**Supplementary Note: Sequential Substitutions in a Nanobody Modelled Against a TfoX N-Terminal Domain-Containing Protein**

Target, TfoX N-terminal domain-containing protein from Actinomycetes (possibly one domain of a longer protein): MSGNRELAQHVLDQVEDAADGMTLRRFFGGWALCHRGRQVGMVMDTLFVKVADDERLSWEAAGRRPFAYQAAGRTVTVRAYYSVPDEVLDDREALADLIRHAISTSSQNART

Starting binder, a nanobody of 121 residues: QVQLQESGGGLVQAGGSLRLSCAASRSISSNYIMNWYRQPPGMQRELVATINNKDQPFYADSVKGRFTISRDRARNTVYLQMNSLKPEDTGVYYCNAANRAPWDRNREEYWGQGTQVTVSS

A model of the two together, with the target as the first chain:
């Protein structure tokens, strides 16, 4: 049960200038990163961010994996969220850009 | 600096096959991700196949099982084998090389001039 609270707080601190209304919400296994109540990422062992449908292929080709978990004896893969490489987590401007993009992606999906 | 030249396009009947080639003007580094895009008439360009720096292939759902991307590192050439072609595969096919990941703000891309593929019914 070790959602990485320190990582989640670190991520929130890094992105609070990216947009107003950024919050964390606890859930089983980790933390949801939200913008005005909409999930744009999640923090488990690492950060996963929301990725648009037409971007998935390029993220996979660059070695990123979708978030996945076990439920009822089978693997559930959530292809809306992809792992962020460690070098981006250490780059405030790159992370802010990714989070702004994830916010935009989340807003488009909710309104369409 | 990388320069790319496509070849192998043409007119083919539905159900037929074509093999596209993309020759690079110099050695493609281990950091280059090689891509095939297509632009159907009147539509936006779309990514159809990718081969990463470990030679693992990835495909858009619309072409899985029909298209195969491969790389010949010794000849600095990337191929797209297109089988079971459909009229909706018609478009200009572009070779693309990217030196960095899609999230990298310093990413540079190199494009070929494109080759026309026309699939008649």
């Amino acid at each position: 049960m070790s959602g990485n609270r320190e990582l989640a707080q670190h991520v929130l601190d890094q992105v609070e200038d990216a947009a107003d209304g950024m919050t964390l919400r606890r859930f089983f296994g980790g933390w949801a990163l939200c913008h005005r109540g909409r999930q744009v990422g999640m923090v488990m062992d690492t950060l996963f961010v929301k990725v648009a449908d037409d971007e998935r292929l390029s993220w996979e080709a660059a070695g990123r994996r979708p978030f996945a978990y076990q439920a009822a004896g089978r693997t559930v893969t959530v292809r809306a969220y992809y792992s962020v490489p460690d070098e981006v987590l250490d780059d405030r401007e790159a992370l802010a850009d990714l989070i702004r993009h994830a916010i935009s992606t989340s807003s488009q999906n909710a309104r369409t | 600096q990388v320069q790319l030249q496509e070849s192998g396009g043409g007119l083919v009947q539905a159900g037929g096959s074509l093999r596209l080639s993309c020759a690079a003007s110099r050695s493609i580094s281990s950091n280059y991700i090689m891509n095939w895009y297509r632009q159907p008439p009147g539509m936006q360009r779309e990514l159809v196949a990718t081969i990463n720096n470990k030679d693992q292939p990835f495909y858009a759902d619309s072409v899985k099982g029909r298209f195969t991307i491969s790389r010949d590192r010794a000849r600095n050439t990337v191929y797209l084998q297109m089988n079971s072609l459909k009229p909706e595969d018609t478009g200009v096919y572009y070779c693309n090389a990217a030196n960095r990941a899609p999230w990298d703000r310093n990413r540079e891309e190199y494009w070929g001039q494109g080759t026309q593929v026309t699939v008649s019914s």

Residues are numbered sequentially along each chain as shown. The structures are predicted, and each verdict on binding is likewise a computed judgment, drawn from how a structure prediction model rates the interface; nothing here is measured.

The modelled site on the target combines a greasy surface with acidic surroundings. Leu57, Trp59, Ala61, Ala62, Pro85, Val88 and Leu98 offer nonpolar contact, while Glu93 and Asp97 carry negative charge. In the starting binder, framework Leu47 rests on target Leu57. From the second binding loop (CDR2), Thr50 and Phe58 touch Ala61, Phe58 also reaches Glu60, and the Asn52 side chain hydrogen-bonds to the backbone of Ala61. From the third loop (CDR3), Pro102 covers Ser58 and Trp59, Trp103 sits among the nonpolar residues, and Arg105 forms salt bridges with Glu93 and Asp97. Each step below is compared with the best design so far.

Step 1. Two substitutions are made together: glutamine 56 to glutamate in CDR2, and tryptophan 103 to tyrosine in CDR3. Gln56 has no steady target contact; Trp103 touches target Trp59, Ala62, Arg64, Pro85, Val88 and Leu98. The double variant, modelled in complex with the target, is seemingly a stronger binder, and it becomes the best design so far. Tyr103 keeps all six contacts, Glu56 makes none, and Arg105 now also lies against Glu93 and Ala94. The smaller aromatic ring may suit this pocket, but the pair does not show which substitution matters.

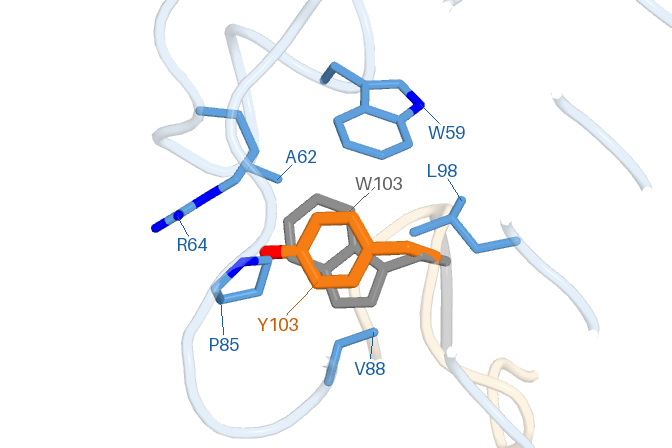
Close-up of tryptophan 103 to tyrosine, old side chain gray and new one orange, with target Trp59, Ala62, Arg64, Pro85, Val88 and Leu98 in blue. Dashes in these pictures mark polar contacts in a single prediction; a bond that most other predictions lack is treated as absent in the text.

Step 2. The substitution is isoleucine 33 to leucine, in the first binding loop (CDR1). Ile33 has no steady contact with the target. Assessed with leucine 33, the binder is predicted to underperform the best design so far, which is retained. The model no longer places the variant on the target with confidence, so no new contacts can be read. The two side chains are similar in size and equally nonpolar, and the contacts do not explain the loss.

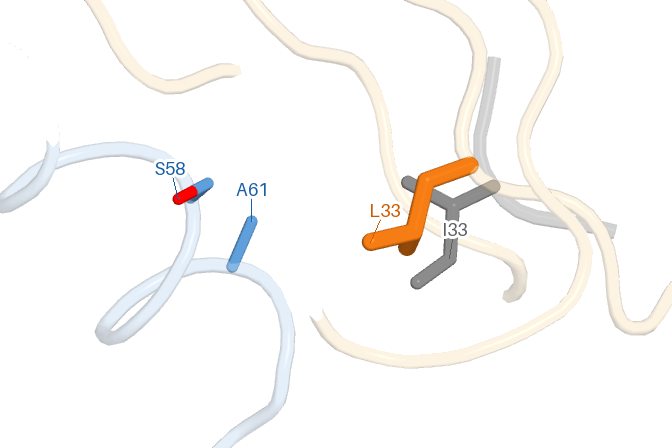
Close-up of isoleucine 33 to leucine, with target Ser58 and Ala61.

Step 3. The substitution is arginine 105 to lysine, in CDR3. Arg105 rests on target Glu93 and Ala94 and forms a salt bridge with Asp97. Within the binding region of the binder, this substitution is predicted to disfavor binding, and the best design so far keeps its arginine. Lys105 forms a salt bridge with Glu93 but loses the contacts with Ala94 and Asp97. Both residues are positively charged, so the likely difference is arginine's larger, flatter charged group, which can serve more neighbors at once.

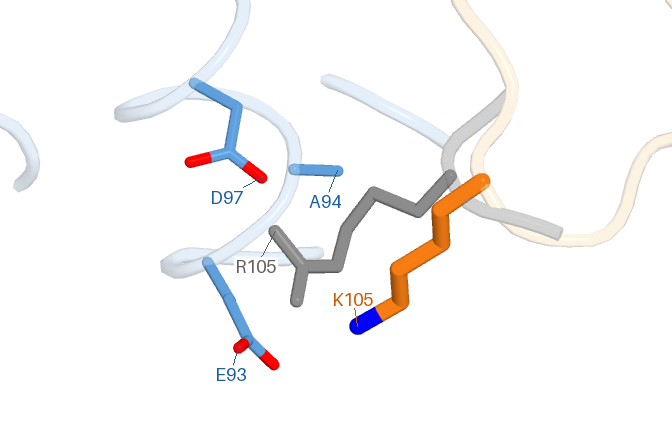
Close-up of arginine 105 to lysine, with target Glu93, Ala94 and Asp97.

Step 4. Two substitutions are combined: asparagine 52 to tryptophan in CDR2, and proline 102 to threonine in CDR3. The Asn52 side chain hydrogen-bonds to the backbone of target Ala61 and touches that residue; Pro102 covers Ser58 and Trp59. With both changes, the binder may well bind the target far less avidly, by prediction, and neither is carried forward. The modelled complex is too uncertain for its contacts to be read. Tryptophan is much bulkier than asparagine and may not fit beside Ala61, though the loss cannot be divided between the two positions.

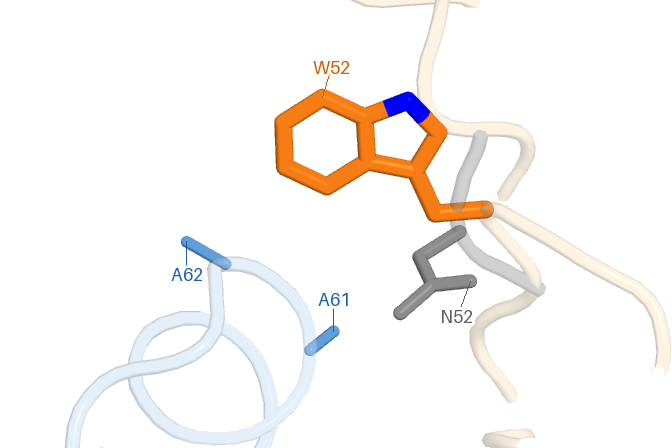
Close-up of asparagine 52 to tryptophan, the variant laid onto the earlier design's pose, with target Ala61 and Ala62.

Step 5. The substitution is phenylalanine 58 to serine, in CDR2. Phe58 lies against target Leu57, Glu60 and Ala61. The predicted effect on binding is strongly detrimental, and the best design so far is unchanged. With serine, the model finds no dependable placement on the target. A probable reason is the loss of nonpolar surface: serine is small and polar, and offers little to Leu57 and Ala61.

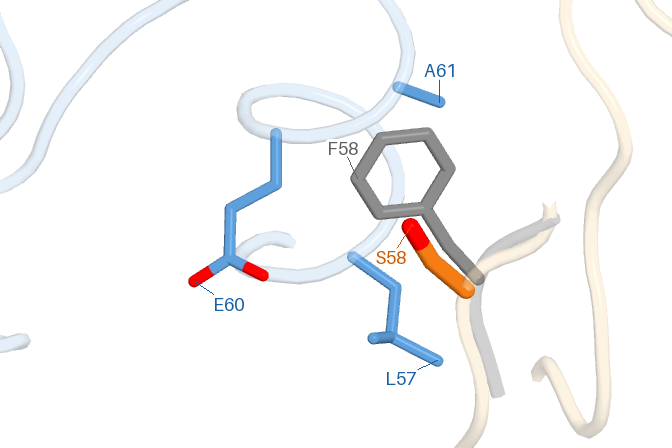
Close-up of phenylalanine 58 to serine, with target Leu57, Glu60 and Ala61.

Step 6. The substitution is tyrosine 103 to asparagine, in CDR3. Tyr103 touches target Trp59, Ala62, Arg64, Pro85, Val88 and Leu98. The asparagine variant, modelled in complex with the target, is seemingly a much weaker binder, and tyrosine stays. No trustworthy set of contacts emerges for Asn103. Asparagine is smaller, polar and not aromatic, so it probably cannot cover the nonpolar surface that tyrosine covers.

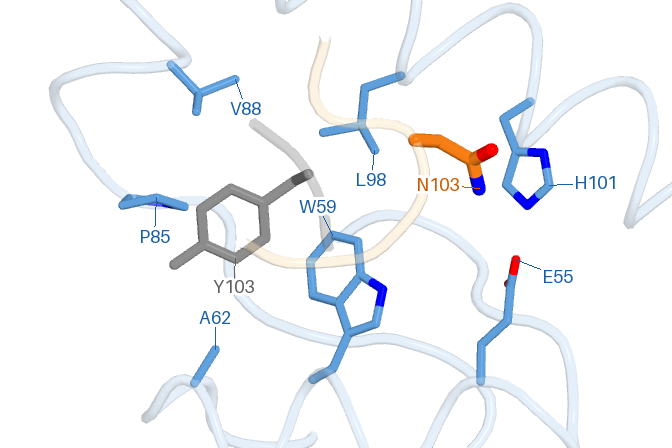
Close-up of tyrosine 103 to asparagine, the variant laid onto the earlier design's pose, with target Glu55, Trp59, Ala62, Pro85, Val88, Leu98 and His101.

Step 7. The substitution is aspartate 104 to tyrosine, in CDR3. Asp104 has no steady target contact. Assessed with tyrosine 104, the binder is predicted to outperform the running best by a wide margin, and it becomes the best design so far. Tyr104 hydrogen-bonds to target Glu87 and rests on Val88 and Ala94. Around it, Pro102 gains Ala62, while Tyr103 gives that residue up; Arg105 leaves Glu93 and Ala94, forms a salt bridge with Glu55 and touches Leu98. The likely gain is an aromatic side chain over nonpolar surface that aspartate leaves uncovered.

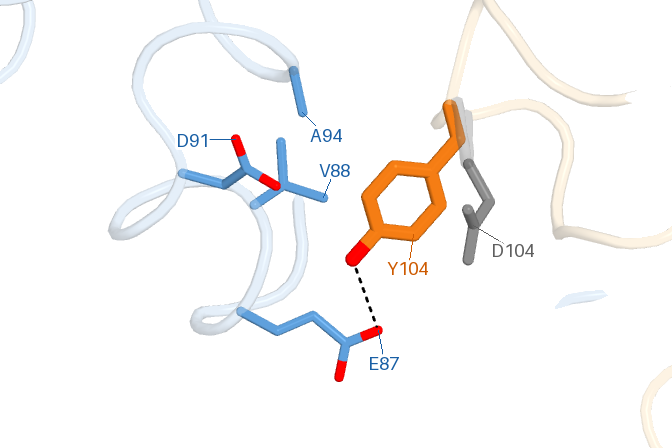
Close-up of aspartate 104 to tyrosine, with target Glu87, Val88, Asp91 and Ala94.

Step 8. The substitution is tyrosine 103 to aspartate. Tyr103 now touches target Trp59, Arg64, Pro85 and Val88. Within the binding region of the binder, this substitution is predicted to disfavor binding strongly, and it is dropped. The model gives no confident arrangement for the variant. Aspartate could in principle attract Arg64, but it is small and charged, and probably a poor partner for Trp59, Pro85 and Val88.

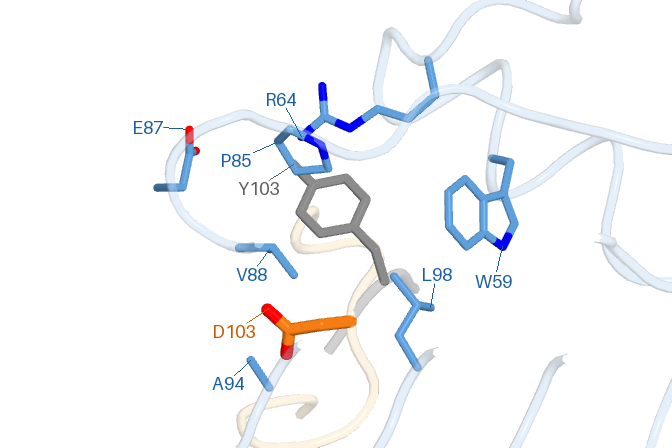
Close-up of tyrosine 103 to aspartate, with target Trp59, Arg64, Pro85, Glu87, Val88, Ala94 and Leu98.

Step 9. The substitution is tyrosine 103 to tryptophan, which restores the starting residue, now beside Tyr104. Tyr103 touches target Trp59, Arg64, Pro85 and Val88. With tryptophan, the binder may well bind the target far less avidly, by prediction, and tyrosine is kept. Trp103 holds those four contacts and adds Ala62 and Leu98, but the hydrogen bond from Tyr104 to Glu87 disappears. The larger ring possibly disturbs its neighbor; the count of residues touched does not account for the loss.

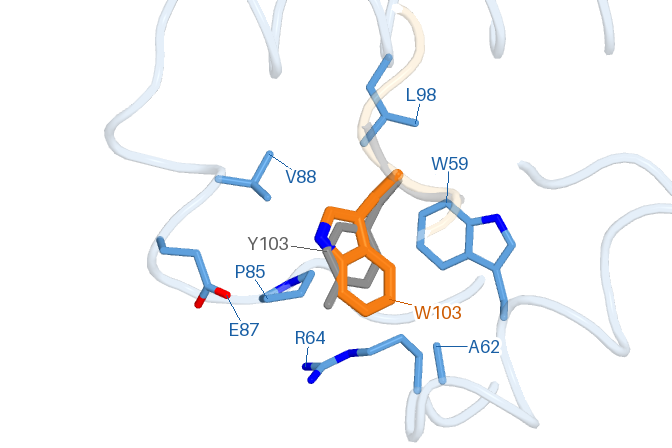
Close-up of tyrosine 103 to tryptophan, with target Trp59, Ala62, Arg64, Pro85, Glu87, Val88 and Leu98.

Step 10. The substitution is arginine 100 to glycine, near the start of CDR3. Arg100 has no steady target contact. The predicted effect on binding is favorable, and the variant becomes the best design so far. Gly100 touches nothing on the target either, but binder Asn106 gains a hydrogen bond to target Asp97. That bond may contribute to the gain, although the contacts do not show how residue 100 brings it about.

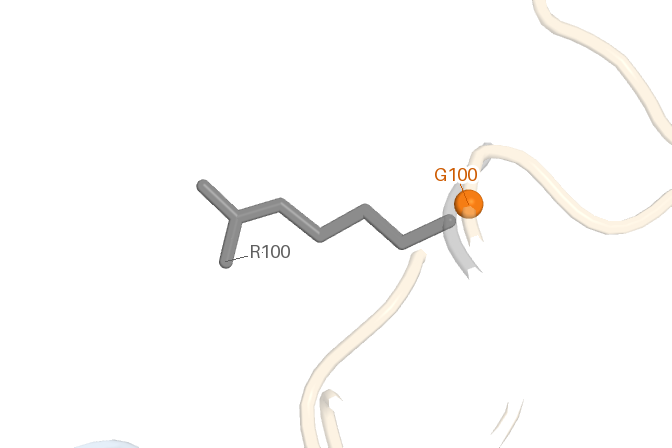
Close-up of arginine 100 to glycine, with no target residue close enough to be drawn.

Step 11. The substitution is asparagine 106 to valine, in CDR3. Asn106 hydrogen-bonds to target Asp97. The valine variant, modelled in complex with the target, is seemingly a much weaker binder, and asparagine remains. Val106 has no steady target contact. The likely reason is polarity: valine's side chain cannot form a hydrogen bond, so Asp97 loses a partner.

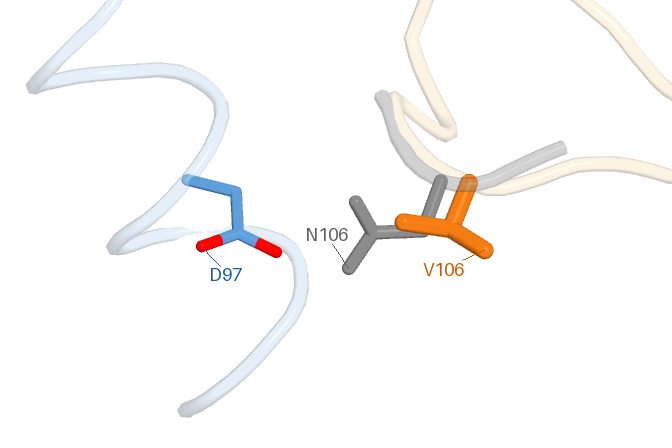
Close-up of asparagine 106 to valine, with target Asp97.

Step 12. Tyrosine 103 to aspartate is tried again, now with glycine at position 100. Tyr103 still touches target Trp59, Arg64, Pro85 and Val88. Assessed in this background, the binder is predicted to underperform the running best by a wide margin, and the best design so far stands. Once more the variant has no reliably modelled contacts. The same inference holds: a small, charged side chain poorly replaces an aromatic one here.

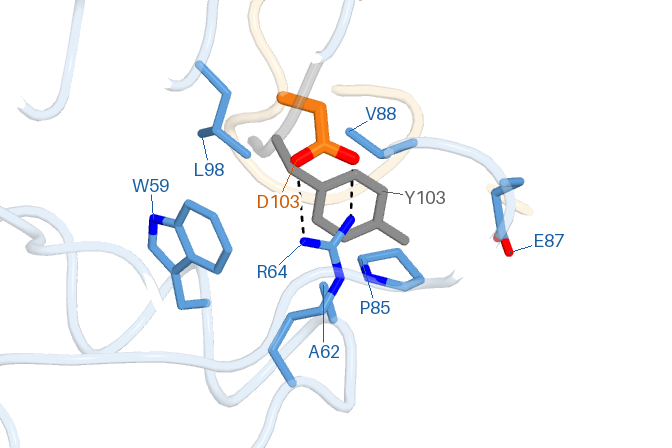
Close-up of tyrosine 103 to aspartate, with target Trp59, Ala62, Arg64, Pro85, Glu87, Val88 and Leu98.

Step 13. Two CDR3 substitutions are combined: tyrosine 103 to tryptophan and arginine 105 to tyrosine. Tyr103 touches target Trp59, Arg64, Pro85 and Val88. Arg105 has a salt bridge with Glu55, a hydrogen bond to His101, and contacts with Asp97, Leu98 and His101. Within the binding region, the pair is predicted to disfavor binding strongly, and neither change is kept. Trp103 adds Ala62; Tyr105 still touches Glu55, Leu98 and His101. Tyrosine lacks the positive charge needed for the salt bridge, which may matter, but the share of each substitution is unresolved.

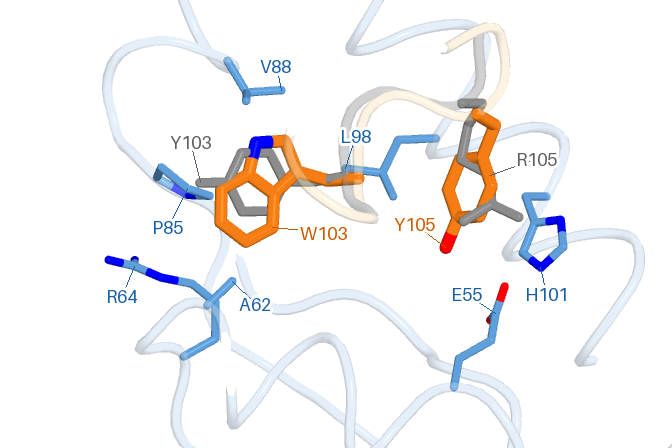
Close-up of tyrosine 103 to tryptophan and arginine 105 to tyrosine, with target Glu55, Ala62, Arg64, Pro85, Val88, Leu98 and His101.

Step 14. The substitution is asparagine 52 to arginine, in CDR2. The Asn52 side chain hydrogen-bonds to the backbone of target Ala61. With arginine, the binder may well bind the target far less avidly, by prediction, and asparagine is retained. Arg52 only grazes Ala61 and Ala62, and the hydrogen bond between Asn106 and Asp97 is also lost. The longer, charged side chain probably fits poorly where the compact polar one made a specific bond.

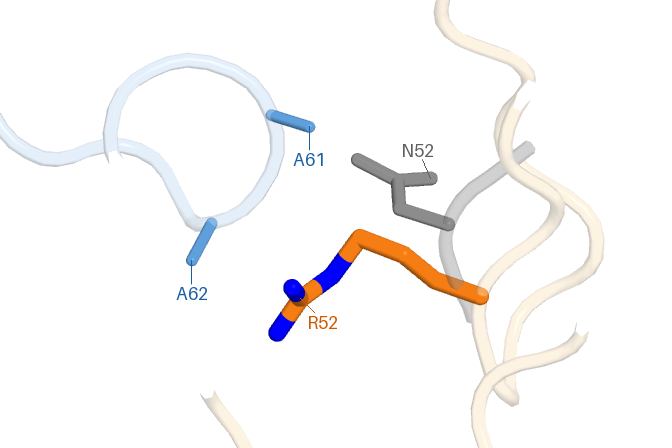
Close-up of asparagine 52 to arginine, with target Ala61 and Ala62.

Step 15. Tyrosine 103 to tryptophan is tried alone in the glycine 100 background. Tyr103 touches target Trp59, Arg64, Pro85 and Val88. The predicted effect on binding is strongly detrimental, and the best design so far keeps tyrosine. Trp103 retains these contacts and adds Ala62 and Leu98. Wider contact therefore does not bring a better prediction, and the contacts leave the reason open; tryptophan's extra bulk is one possibility.

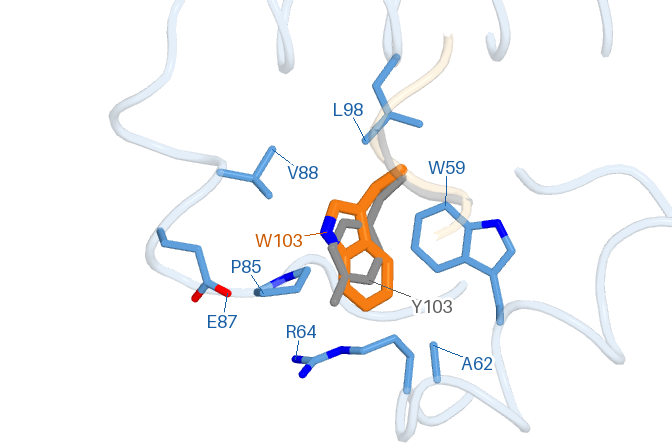
Close-up of tyrosine 103 to tryptophan, with target Trp59, Ala62, Arg64, Pro85, Glu87, Val88 and Leu98.

Step 16. The substitution is asparagine 99 to threonine, at the base of CDR3. Asn99 has no steady target contact. The threonine variant, modelled in complex with the target, is seemingly a much weaker binder, and the substitution is not adopted. Thr99 also makes no steady contact, but the hydrogen bond from Asn106 to Asp97 is lost. The effect may be indirect, through the loop; the contacts alone do not settle it.

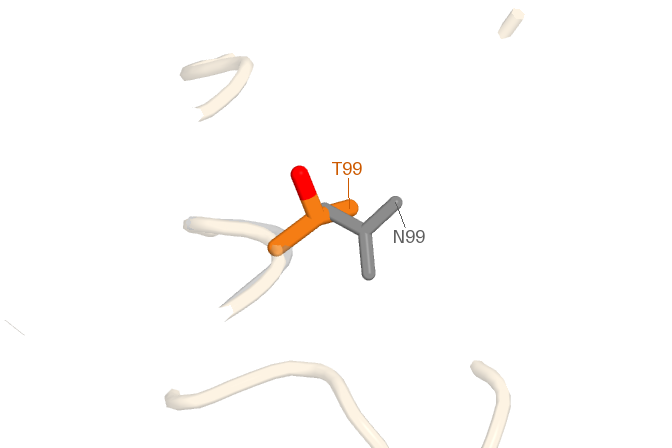
Close-up of asparagine 99 to threonine, with no target residue close enough to be drawn.

Step 17. The substitution is tyrosine 104 to arginine, in CDR3. Tyr104 rests on target Val88 and Ala94. Assessed with arginine 104, the binder is predicted to underperform the running best by a wide margin, and tyrosine stays. Arg104 makes only slight contact with Glu87. Tyr103 gains Ala62 and Leu98 and Arg105 gains Glu93, but Arg105 loses its salt bridge with Glu55 and its contact with Leu98, and Pro102 loses Ala62. Positive charge near Glu87 apparently does not make up for the missing aromatic surface.

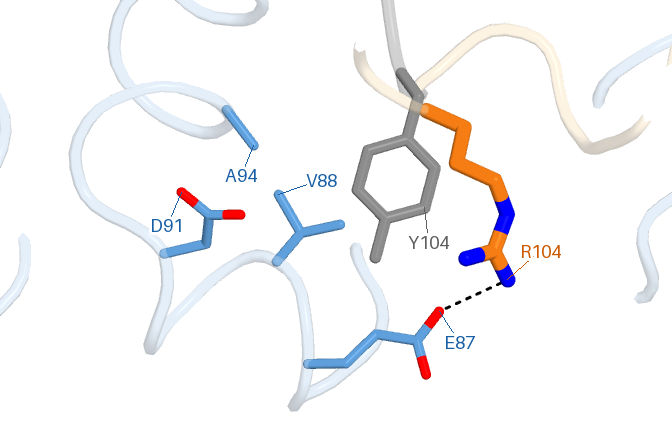
Close-up of tyrosine 104 to arginine, with target Glu87, Val88, Asp91 and Ala94.

Step 18. The substitution is isoleucine 28 to leucine, in CDR1. Ile28 has no steady target contact. In this loop, the substitution is predicted to favor binding, and the variant becomes the best design so far. Leu28 has no steady target contact either, and no other contact changes. The two residues are nonpolar and alike in size, so the interface offers no explanation for the gain.

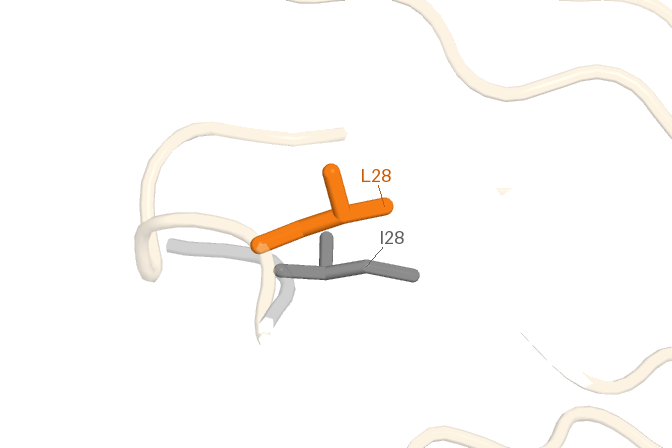
Close-up of isoleucine 28 to leucine, with no target residue close enough to be drawn.

Step 19. Two substitutions are combined: phenylalanine 58 to tryptophan in CDR2, and tyrosine 103 to glutamine in CDR3. Phe58 lies against target Leu57, Glu60 and Ala61; Tyr103 touches Trp59, Arg64, Pro85 and Val88. With both changes, the binder may well bind the target far less avidly, by prediction, and the best design so far is unchanged. Neither new residue has a confidently modelled position. Glutamine lacks an aromatic ring, which probably hurts at position 103, but the part played by tryptophan 58 cannot be separated.

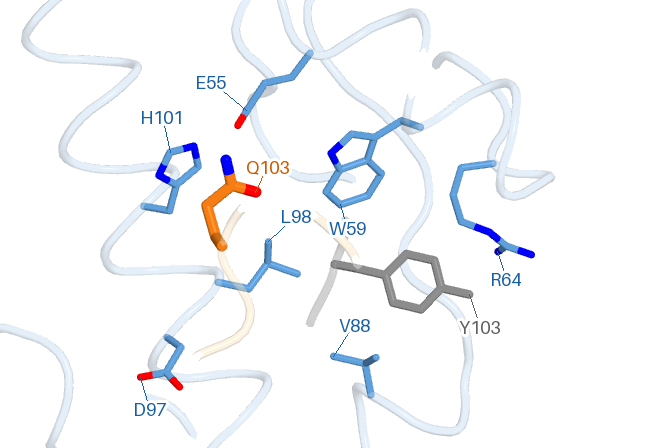
Close-up of tyrosine 103 to glutamine, the variant laid onto the earlier design's pose, with target Glu55, Trp59, Arg64, Val88, Asp97, Leu98 and His101.

The best design overall is therefore the one reached at step 18. It carries leucine 28, glutamate 56, glycine 100, tyrosine 103 and tyrosine 104, and is predicted to bind far better than the starting nanobody, through a confidently modelled interface.

Final binder: QVQLQESGGGLVQAGGSLRLSCAASRSLSSNYIMNWYRQPPGMQRELVATINNKDEPFYADSVKGRFTISRDRARNTVYLQMNSLKPEDTGVYYCNAANGAPYYRNREEYWGQGTQVTVSS

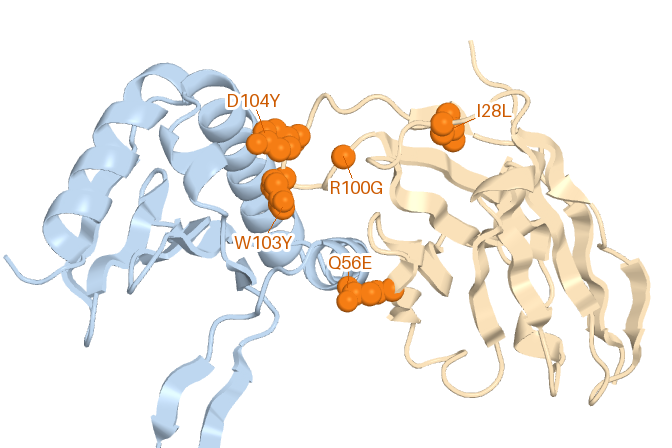
The whole final complex, target pale blue and binder pale orange, with the side chains that differ from the start shown as orange spheres.

For this target, the predictions favor a binder that covers the nonpolar surface with well-sized aromatic residues and meets the acidic residues with selective polar contacts. Position 103 favors tyrosine, against Trp59, Arg64, Pro85 and Val88; asparagine and aspartate fare much worse, as does tryptophan despite its wider contact. Position 104 favors tyrosine over both aspartate and arginine, resting on Val88 and Ala94. Position 58 favors phenylalanine against Leu57 and Ala61: serine is strongly disfavored, while tryptophan is tested only in combination.

Among the polar positions, 52 favors asparagine, whose side chain bonds to the backbone of Ala61; arginine is much worse there, and tryptophan fails alongside another change. Position 105 favors arginine over lysine, with Glu55, Asp97, Leu98 and His101 as its final partners; tyrosine is not tested alone. Position 106 favors asparagine, which bonds to Asp97, over valine. Pro102 and Leu47 also touch the target, but the first is changed only in a pair and the second never.

Residues without direct contact still deserve care. The predictions favor isoleucine 33, asparagine 99, glycine 100 and leucine 28 over the alternatives tried, for reasons the contacts leave largely open, and the value of glutamate 56 is never isolated. What to avoid, on these predictions, is a small or charged residue at 103, loss of the aromatic ring at 104, bulk at 52, and the assumption that more contact means stronger binding.